Engineer: What holds the starting design against its target? The design is a nanobody, and the target is a glucosyltransferase from lamiid plants.

Target sequence: MNWLDEQEPNSVIFVSFGTTTTFSDEQIKEIAIGLEKSEQRFIWVLREADKGNIFTGESREVELPERYEERVGKRGLIVRDWAPQLEILGHESTGGFMSHCGWNSCMESISMGVPILAWPMHSDQPRNAVLVTEVLKIGVELRDWAKRDELVSSVAVAECVKRLMDSAEGDEMRKRVMELSKSVVDGGGSGREMASFIAHITR

Starting nanobody: QVQLVESGGGLVQPGGSLRLSCAASRSRFKPLERGWYRQAPGKERESVASHDTYGSTDYADSVKGRFTISRDNAKNTVYLQMNSLKPEDTAVYYCTTLLVIGNTLSWGQGTQVTVSS

Computed backbone of the complex, before any changes:
């Protein structure tokens, strides 16, 4: 949290893919390089669980590109353990969320007024990604679900991060999601009612 | 946690005007809404005016047409322009902020407005 307090409003993208997501070493490297090339500020939760299957596979340490943390310096923060997701999303400095689009993460992002870079991995996540990008128009599709077998390149990552964090389109999304957040808090269409409506239309 | 400092209260004759100001410290969490409440002696606090982050304003029926809420984002300050003041407007006026986290209002210390001959 102290690192966030030093950042400009809406200048940081939060990157987290949930607790059951597994990436190849190559995909991790492309994400890392893409975040670096974006020239945007980021927090990336990169846990040991992201490296392997908890029941069947061997876990191995994920190696970032050579001298990666040195090159990104104070612009990027790697969190290798637990991070307070809701407080990070609610922080004034957090302006975007690269997410697997688990339902709870989508609801937290909406409630905290943060637009989403969608990276669906499995389960209901592709449907949730469509909800946030096409129906609510508060996000950008980073990983095309139809091309889910393809590596997402560092160029694609960098371009989508810039589109969300450093463009007029991204500013419009932040406005839309903050207006939606206000509706959830006001209780006229209460947070429970909005969550139920969104859940219904995404099943 | 946001700190709110009101100013601009005072004594004024009926029909007069006052402009209240509320400066806010930088908030750790995103603000949703800024507003003004008032509490007359022996009465409960009531909402007077509100301004959400993206442009919507709302007013109590008793002040519509006489009071205007506005904001200066560069100074992180909201204002309440109070015109055509009546004795019934006599109260302590409180500045408020609602944040995305916590679901409770933050309050200033209040500034006294007295409308009397």
């Amino acid at each position: 949290m102290n690192w966030l307090d030093e950042q400009e409003p809406n200048s940081v993208i939060f990157v987290s893919f949930g607790t059951t997501t597994t990436f190849s070493d190559e995909q991790i490297k492309e994400i890392a390089i893409g975040l670096e090339k974006s020239e945007q500020r980021f927090i990336w939760v990169l846990r040991e669980a992201d490296k392997g299957n908890i029941f069947t596979g061997e876990s191995r340490e994920v190696e970032l590109p050579e001298r990666y943390e040195e090159r990104v310096g104070k612009r990027g923060l790697i969190v290798r353990d637990w991070a307070p997701q809701l407080e990070i999303l609610g922080h004034e400095s957090t302006g975007g969320f690269m997410s697997h689009c688990g339902w709870n993460s989508c609801m937290e992002s909406i409630s905290m007024g943060v637009p989403i870079l969608a990276w669906p991995m499995h389960s209901d996540q592709p449907r949730n990604a469509v909800l946030v990008t096409e129906v609510l128009k508060i996000g950008v599709e980073l990983r095309d679900w139809a091309k889910r077998d393809e590596l997402v390149s560092s160029v694609a990552v960098a371009e989508c991060v810039k589109r969300l964090m450093d463009s007029a389109e991204g500013d419009e999304m932040r406005k839309r999601v903050m207006e939606l957040s206000k509706s959830v808090v006001d209780g006229g269409g209460s947070g429970r009612e909005m969550a139920s409506f969104i859940a219904h239309i995404t099943r | 946690q946001v700190q709110l400092v009101e100013s601009g209260g005072g004594l004024v004759q009926p029909g007069g005007s006052l402009r209240l100001s509320c400066a806010a410290s930088r908030s750790r969490f995103k603000p949703l809404e800024r507003g003004w409440y008032r509490q007359a002696p022996g009465k409960e606090r009531e909402s007077v005016a509100s301004h959400d982050t993206y442009g919507s304003t709302d007013y109590a029926d008793s002040v519509k047409g006489r009071f205007t809420i506005s904001r200066d984002n560069a100074k992180n300050t909201v204002y309440l322009q109070m015109n055509s003041l009546k004795p019934e407007d006599t109260a302590v006026y409180y500045c408020t902020t609602l944040l995305v986290i916590g679901n409770t209002l933050s309050w200033g210390q209040g500034t006294q407005v007295t409308v009397s001959s």

Analyst: The structures and outcomes here are all computed predictions, with no laboratory measurement behind them. Numbering runs sequentially along each chain, without an antibody scheme.

The binder's CDR1 makes most of the contacts. Arg26 hydrogen-bonds to the target backbone at Asp5 and Gln7, Arg28 forms a salt bridge with Asp5, and Phe29 and Lys30 settle around Gly90 and His91. Leu32 and Glu33 meet a target helix at Lys182, and Tyr54 of CDR2 lies along the same helix at Lys175 and Met178. From CDR3, Val100 and Ile101 rest against the target's Met112.

Engineer: The first variant changes the binder's valine 100 to alanine. The valine sits against the target's Gly90 and Met112. What happens?

Analyst: Predicted affinity is essentially unchanged, so the starting design stays. Alanine keeps Met112 but loses Gly90, and the binder's Leu32 and Glu33 no longer nestle against Lys182. This design appears to tolerate those losses.

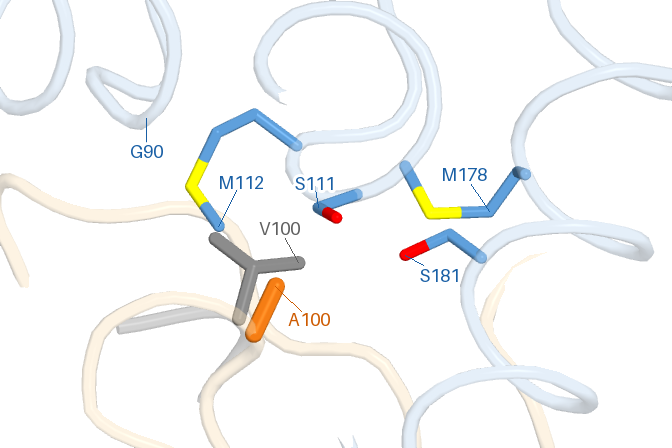
Valine 100 to alanine near Gly90, Met112 and Met178, with the old side chain gray, the new one orange and target residues blue. Only one of the repeated predictions is pictured each time, with dashes for its possible hydrogen bonds; the text follows the consensus of the predictions, so the two can differ.

Engineer: What about arginine 26 to asparagine with glutamate 33 to aspartate? The arginine bonds to the target backbone at Asp5 and Gln7, and the glutamate pairs with Lys182.

Analyst: The predicted effect is strongly negative, and the model cannot place the binder with confidence. Both replacements are shorter and may fall short of their partners, but their effects cannot be separated.

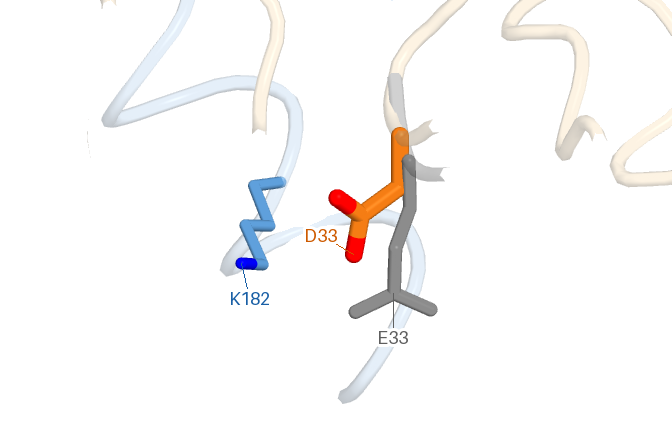
Glutamate 33 to aspartate beside the target's Lys182.

Engineer: And glutamate 33 to glutamine alone, at that same salt bridge to Lys182?

Analyst: Predicted affinity holds about level, and the mutation is not kept. Glutamine has the length without the charge and only grazes Lys182. The salt bridge therefore seems to add little, perhaps because water competes for both charges.

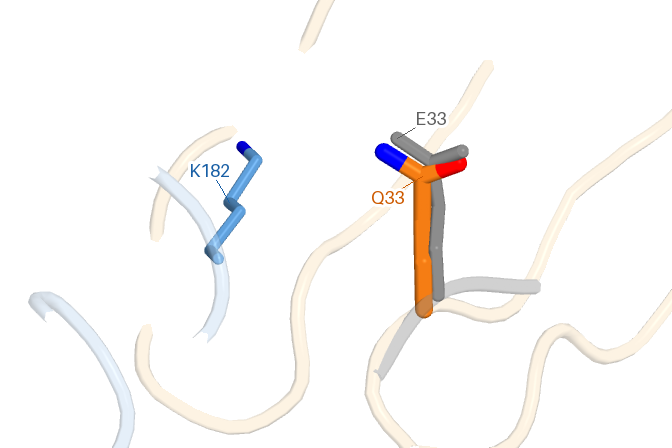
Glutamate 33 to glutamine beside the target's Lys182.

Engineer: Next comes aspartate 52 to leucine in CDR2, with asparagine 103 to alanine in CDR3. The aspartate has no stable target contact, and the asparagine just brushes Val185.

Analyst: This is a better predicted binder and becomes the best design so far, with both mutations carried forward. Leu52 lies against the target's Glu179 and Lys182, while Ala103 makes no lasting contact. The binder's Tyr54 gains a hydrogen bond to Asn10, and Lys30 leaves Met178.

Leucine plausibly covers the nonpolar stems of the charged target side chains, and removes a negative charge near Glu179. Still, neither mutation is tested alone, so the credit belongs to the pair.

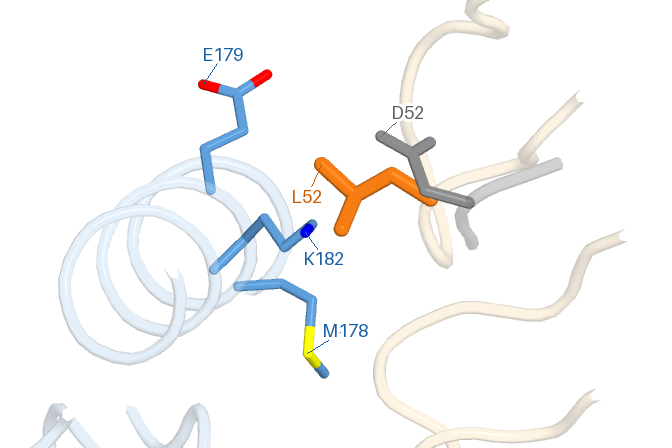
Aspartate 52 to leucine near the target's Met178, Glu179 and Lys182.

Engineer: On that design, how does leucine 98 to tyrosine fare? This CDR3 leucine hardly reaches the target's Val185.

Analyst: Predicted affinity decreases, so leucine stays. Tyrosine does make fuller contact with Val185, which leaves the loss unexplained by the contacts. Its rigid ring may be awkward for the loop to accommodate.

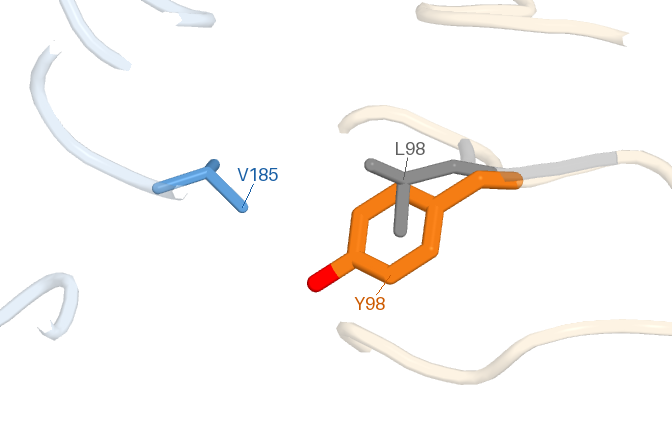
Leucine 98 to tyrosine beside the target's Val185.

Engineer: Take serine 27 to lysine and arginine 28 to lysine. The serine skims the target's Glu92. The arginine pairs with Asp5, leans on His91 and shares a backbone hydrogen bond with Glu92.

Analyst: That variant is a much poorer predicted binder, with no reliable binding position. Lysine keeps arginine's charge but lacks the flat guanidinium group, which can bond to a carboxylate while lying against a ring. That could matter here, though the lysine at 27 could also be responsible.

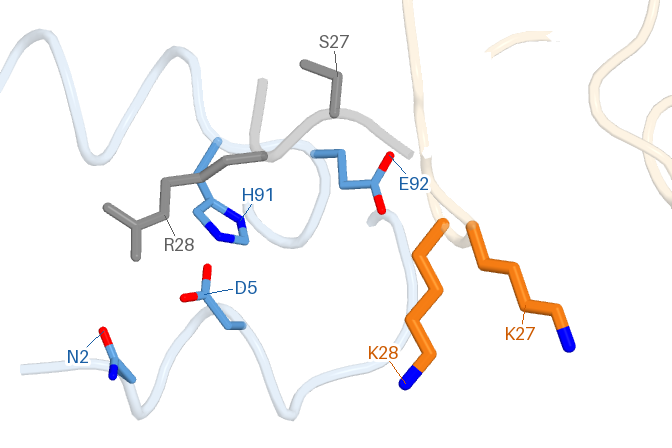
Serine 27 to lysine and arginine 28 to lysine, laid onto the earlier design's pose near Asp5, His91 and Glu92.

Engineer: Valine 100 to alanine returns, now alongside Leu52 and Ala103. The valine still touches the target's Gly90 and Met112.

Analyst: Here predicted affinity is far lower, and no convincing complex emerges. The same mutation is neutral in the starting design, so its effect depends on the surrounding sequence. This version may rely more on valine's bulk, although the contacts do not show why.

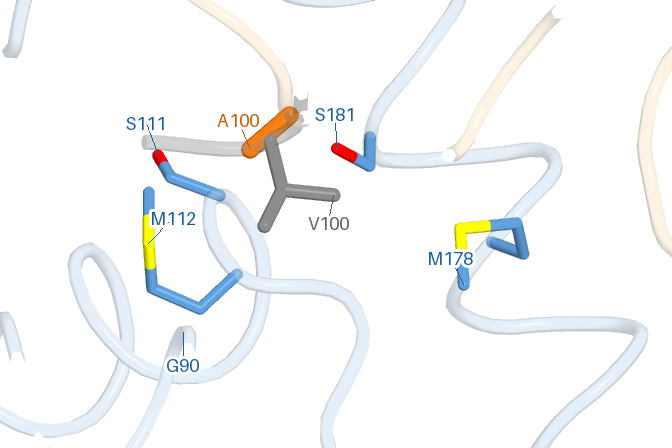
Valine 100 to alanine, laid onto the earlier design's pose near Gly90, Met112 and Met178.

Engineer: What does leucine 52 to isoleucine do, where the leucine rests on the target's Glu179 and Lys182?

Analyst: Predicted affinity increases, making this the best design so far, and Ile52 is carried forward. It keeps both partners and adds Met178. The binder's Ser56 also gains hydrogen bonds to Glu179, while Leu32 comes off Val185. Leucine and isoleucine are isomers, so shape is the likely cause: branching closer to the backbone may seat CDR2 more snugly on the helix.

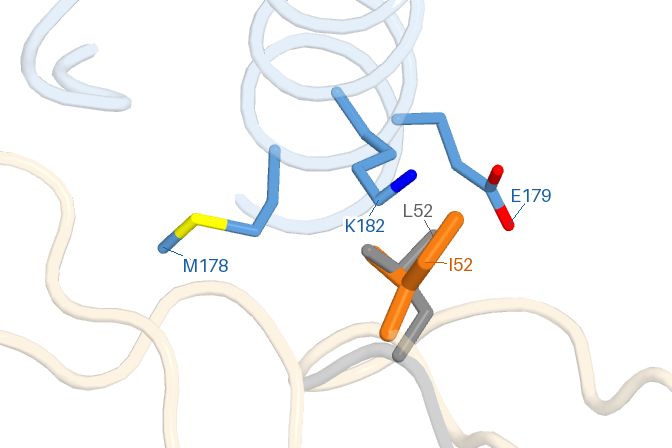
Leucine 52 to isoleucine near the target's Met178, Glu179 and Lys182.

Engineer: Then arginine 28 to glycine. The arginine contacts the target's Met1 and His91, besides its salt bridge to Asp5 and backbone bond to Glu92.

Analyst: Predicted affinity drops sharply, and the binder's placement becomes uncertain. Glycine could in principle keep the backbone bond, but it removes the side chain and loosens the loop. As a single mutation, it points to Arg28 as an anchor.

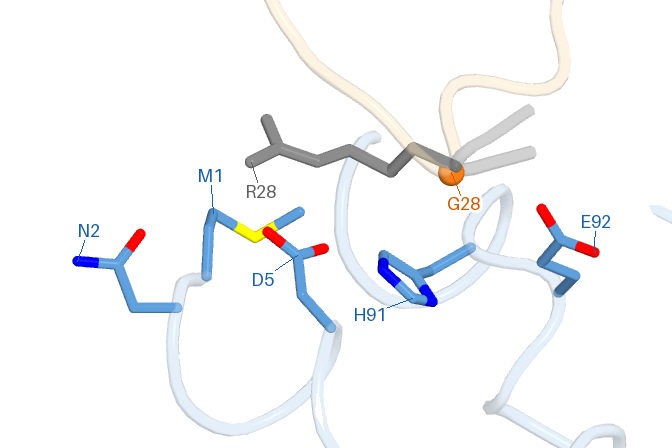
Arginine 28 to glycine near the target's Met1, Asp5, His91 and Glu92.

Engineer: How about valine 100 to leucine? In the best design so far, the valine touches the target's Gly90, Met112 and Met178.

Analyst: The predicted effect is negative. Leucine keeps the methionines but loses Gly90. Elsewhere, Ile52 slips off Met178 and Glu179, Glu33 no longer presses on Lys182, and Leu32 returns to Val185. The longer side chain probably nudges the binder out of its closer fit.

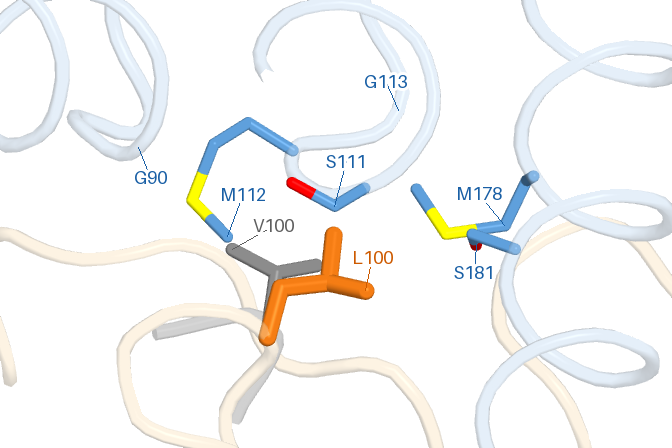
Valine 100 to leucine near the target's Gly90, Met112 and Met178.

Engineer: Suppose valine 100 to leucine comes with phenylalanine 29 to tyrosine. The phenylalanine lies over the target's Glu87 and Gly90.

Analyst: The pair also gives lower predicted affinity than the best design so far. Tyr29 keeps the same partners, with no new hydrogen bond from its hydroxyl. Leu100 again misses Gly90, and Leu32 again meets Val185. The leucine could account for the loss, and tyrosine does not rescue it.

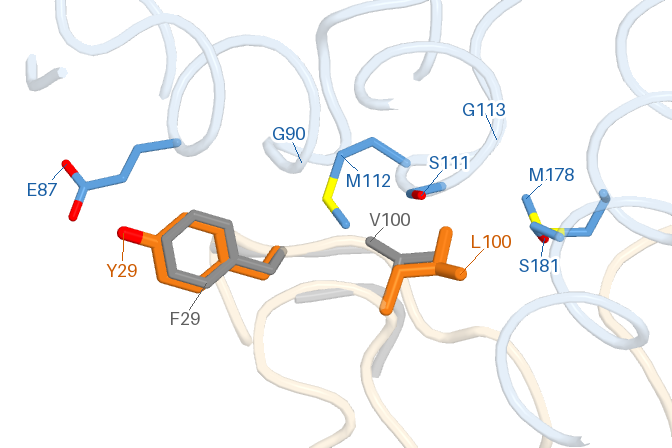
Phenylalanine 29 to tyrosine and valine 100 to leucine near the target's Glu87, Gly90, Met112 and Met178.

Engineer: Another variant combines arginine 34 to methionine with isoleucine 101 to leucine. The arginine has no regular target partner, and the isoleucine sits on Glu87 and Met112.

Analyst: Predicted affinity falls a long way. Met34 makes no stable contact either, and Leu101 loses Glu87 and only grazes Met112. The binder's Phe29 gains Met1 and His91, but Thr53 leaves Met178, and Tyr54 loses Asn10 and Lys175. This suggests a shift that loosens CDR2, which either mutation could cause.

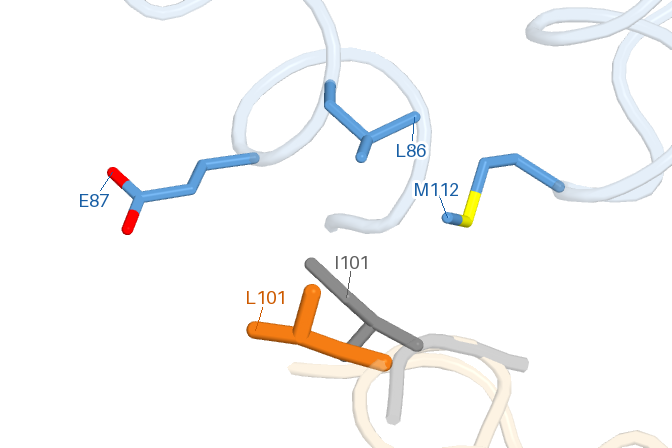
Isoleucine 101 to leucine near the target's Leu86, Glu87 and Met112.

Engineer: What is the result of leucine 98 to tyrosine in this design, where the leucine now rests against the target's Lys182?

Analyst: It is a poorer predicted binder here too. Tyrosine trades Lys182 for Val185. In both backgrounds the ring reaches Val185 and the design suffers, so leucine's smaller, more flexible shape seems the better fit.

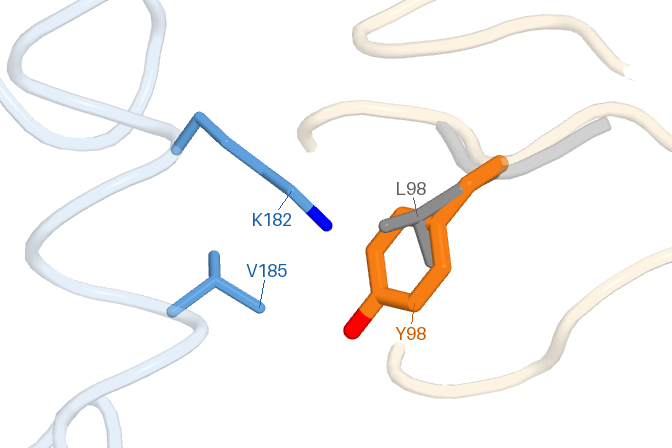
Leucine 98 to tyrosine near the target's Lys182 and Val185.

Engineer: And proline 31 to leucine, in CDR1? The proline only lightly touches the target's Glu92 and Met178.

Analyst: The predicted effect is about neutral, and proline stays. Leucine just brushes Met178, and the neighboring Lys30 stops leaning on His91. The position appears peripheral, and the loop seems able to manage without proline's rigidity.

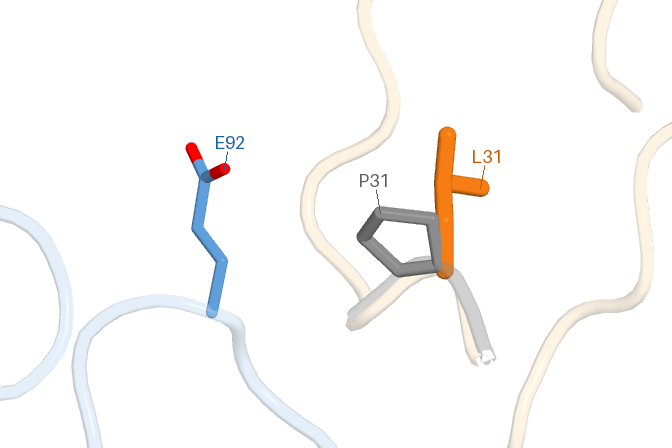
Proline 31 to leucine near the target's Glu92.

Engineer: Next door is leucine 32 to phenylalanine. That leucine fits against the target's Met178, Ser181 and Lys182.

Analyst: Predicted affinity decreases steeply, and the model finds no trustworthy arrangement for the complex. Both residues are hydrophobic, so the likely problem is that the broad ring does not fit leucine's space against the helix.

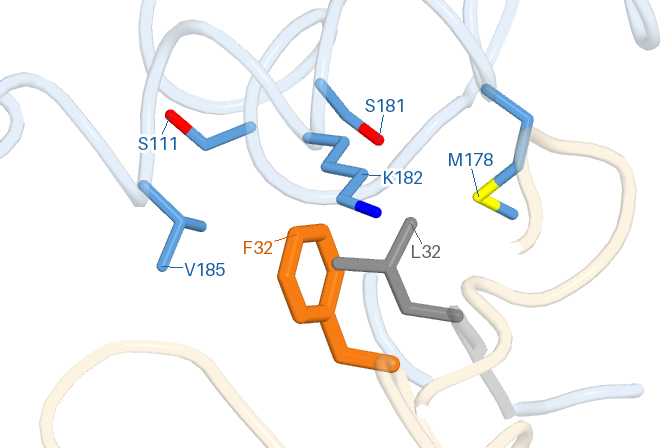
Leucine 32 to phenylalanine near the target's Met178, Ser181, Lys182 and Val185.

Engineer: Consider isoleucine 52 to leucine with isoleucine 101 to leucine. Ile52 touches the target's Met178, Glu179 and Lys182, and Ile101 touches Glu87 and Met112.

Analyst: The predicted effect is heavily negative, with no dependable docked position. Returning to Leu52 undoes an earlier gain, but the earlier Leu52 design still holds a defined position. It differs from this variant only at 101, which suggests that Leu101 adds to the damage.

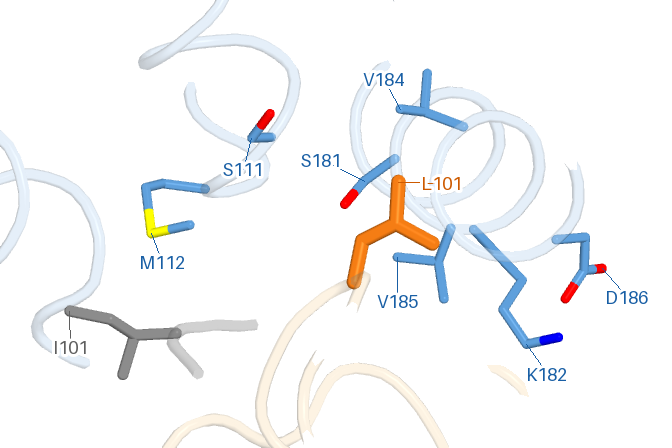
Isoleucine 101 to leucine, laid onto the earlier design's pose, with the target's Met112, Lys182 and Val185 among the residues drawn.

Engineer: What about valine 100 to leucine with isoleucine 101 to leucine? Both original residues touch the target's Met112, with the valine also on Gly90 and Met178 and the isoleucine on Glu87.

Analyst: Predicted affinity is much lower. Leu100 loses Gly90, while Leu101 keeps its partners and adds Leu86. Phe29 gains Met1, and Leu32 gains Val185. The added contacts do not explain a loss larger than with Leu100 alone. Valine and isoleucine both branch next to the backbone, so they may hold CDR3 in a shape that leucine supports less well.

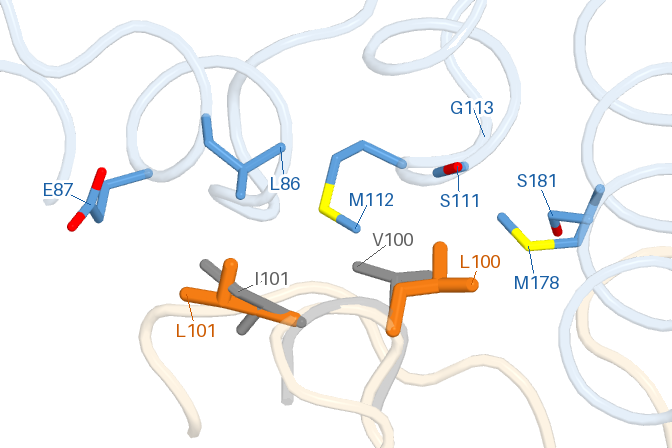
Valine 100 to leucine and isoleucine 101 to leucine near the target's Leu86, Glu87, Met112 and Met178.

Engineer: Which design is best overall?

Analyst: It is the one carrying aspartate 52 to isoleucine and asparagine 103 to alanine. It is a far better predicted binder than the start, although confidence in its interface is only moderate.

Final nanobody: QVQLVESGGGLVQPGGSLRLSCAASRSRFKPLERGWYRQAPGKERESVASHITYGSTDYADSVKGRFTISRDNAKNTVYLQMNSLKPEDTAVYYCTTLLVIGATLSWGQGTQVTVSS

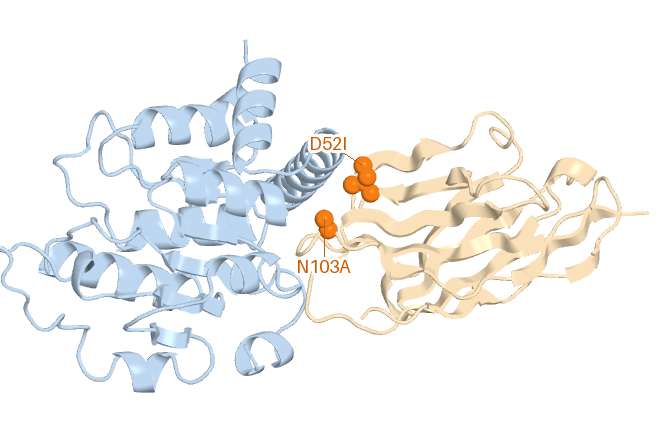
The whole final complex, with the target pale blue, the binder pale orange and the side chains that differ from the start as orange spheres.

Engineer: So what does this target want from a binder?

Analyst: The predictions favor a CDR1 anchored by Arg28 at the target's Asp5 and His91. Phe29 covers Glu87 and Gly90, and Lys30 bonds to the neighboring backbone, though it is never varied.

Along the target helix from Met178 to Lys182, they favor aliphatic side chains: Leu32, Leu98 and Ile52, with isoleucine preferred to leucine at 52. Tyr54 and Ser56 add hydrogen bonds to Asn10 and Glu179. At the target's Met112, they favor the compact, branched Val100 and Ile101. The binder's position 31 and the charge at 33 appear more forgiving.

They disfavor removing Arg28's side chain, placing aromatic rings at 32 or 98, and making position 100 larger or, in an improved design, smaller. Every variant with leucine at 101 also fares badly, though always with another mutation present. Extra contact with Val185 brings no evident benefit. On this surface, the predictions reward a close match in shape over added hydrophobic bulk.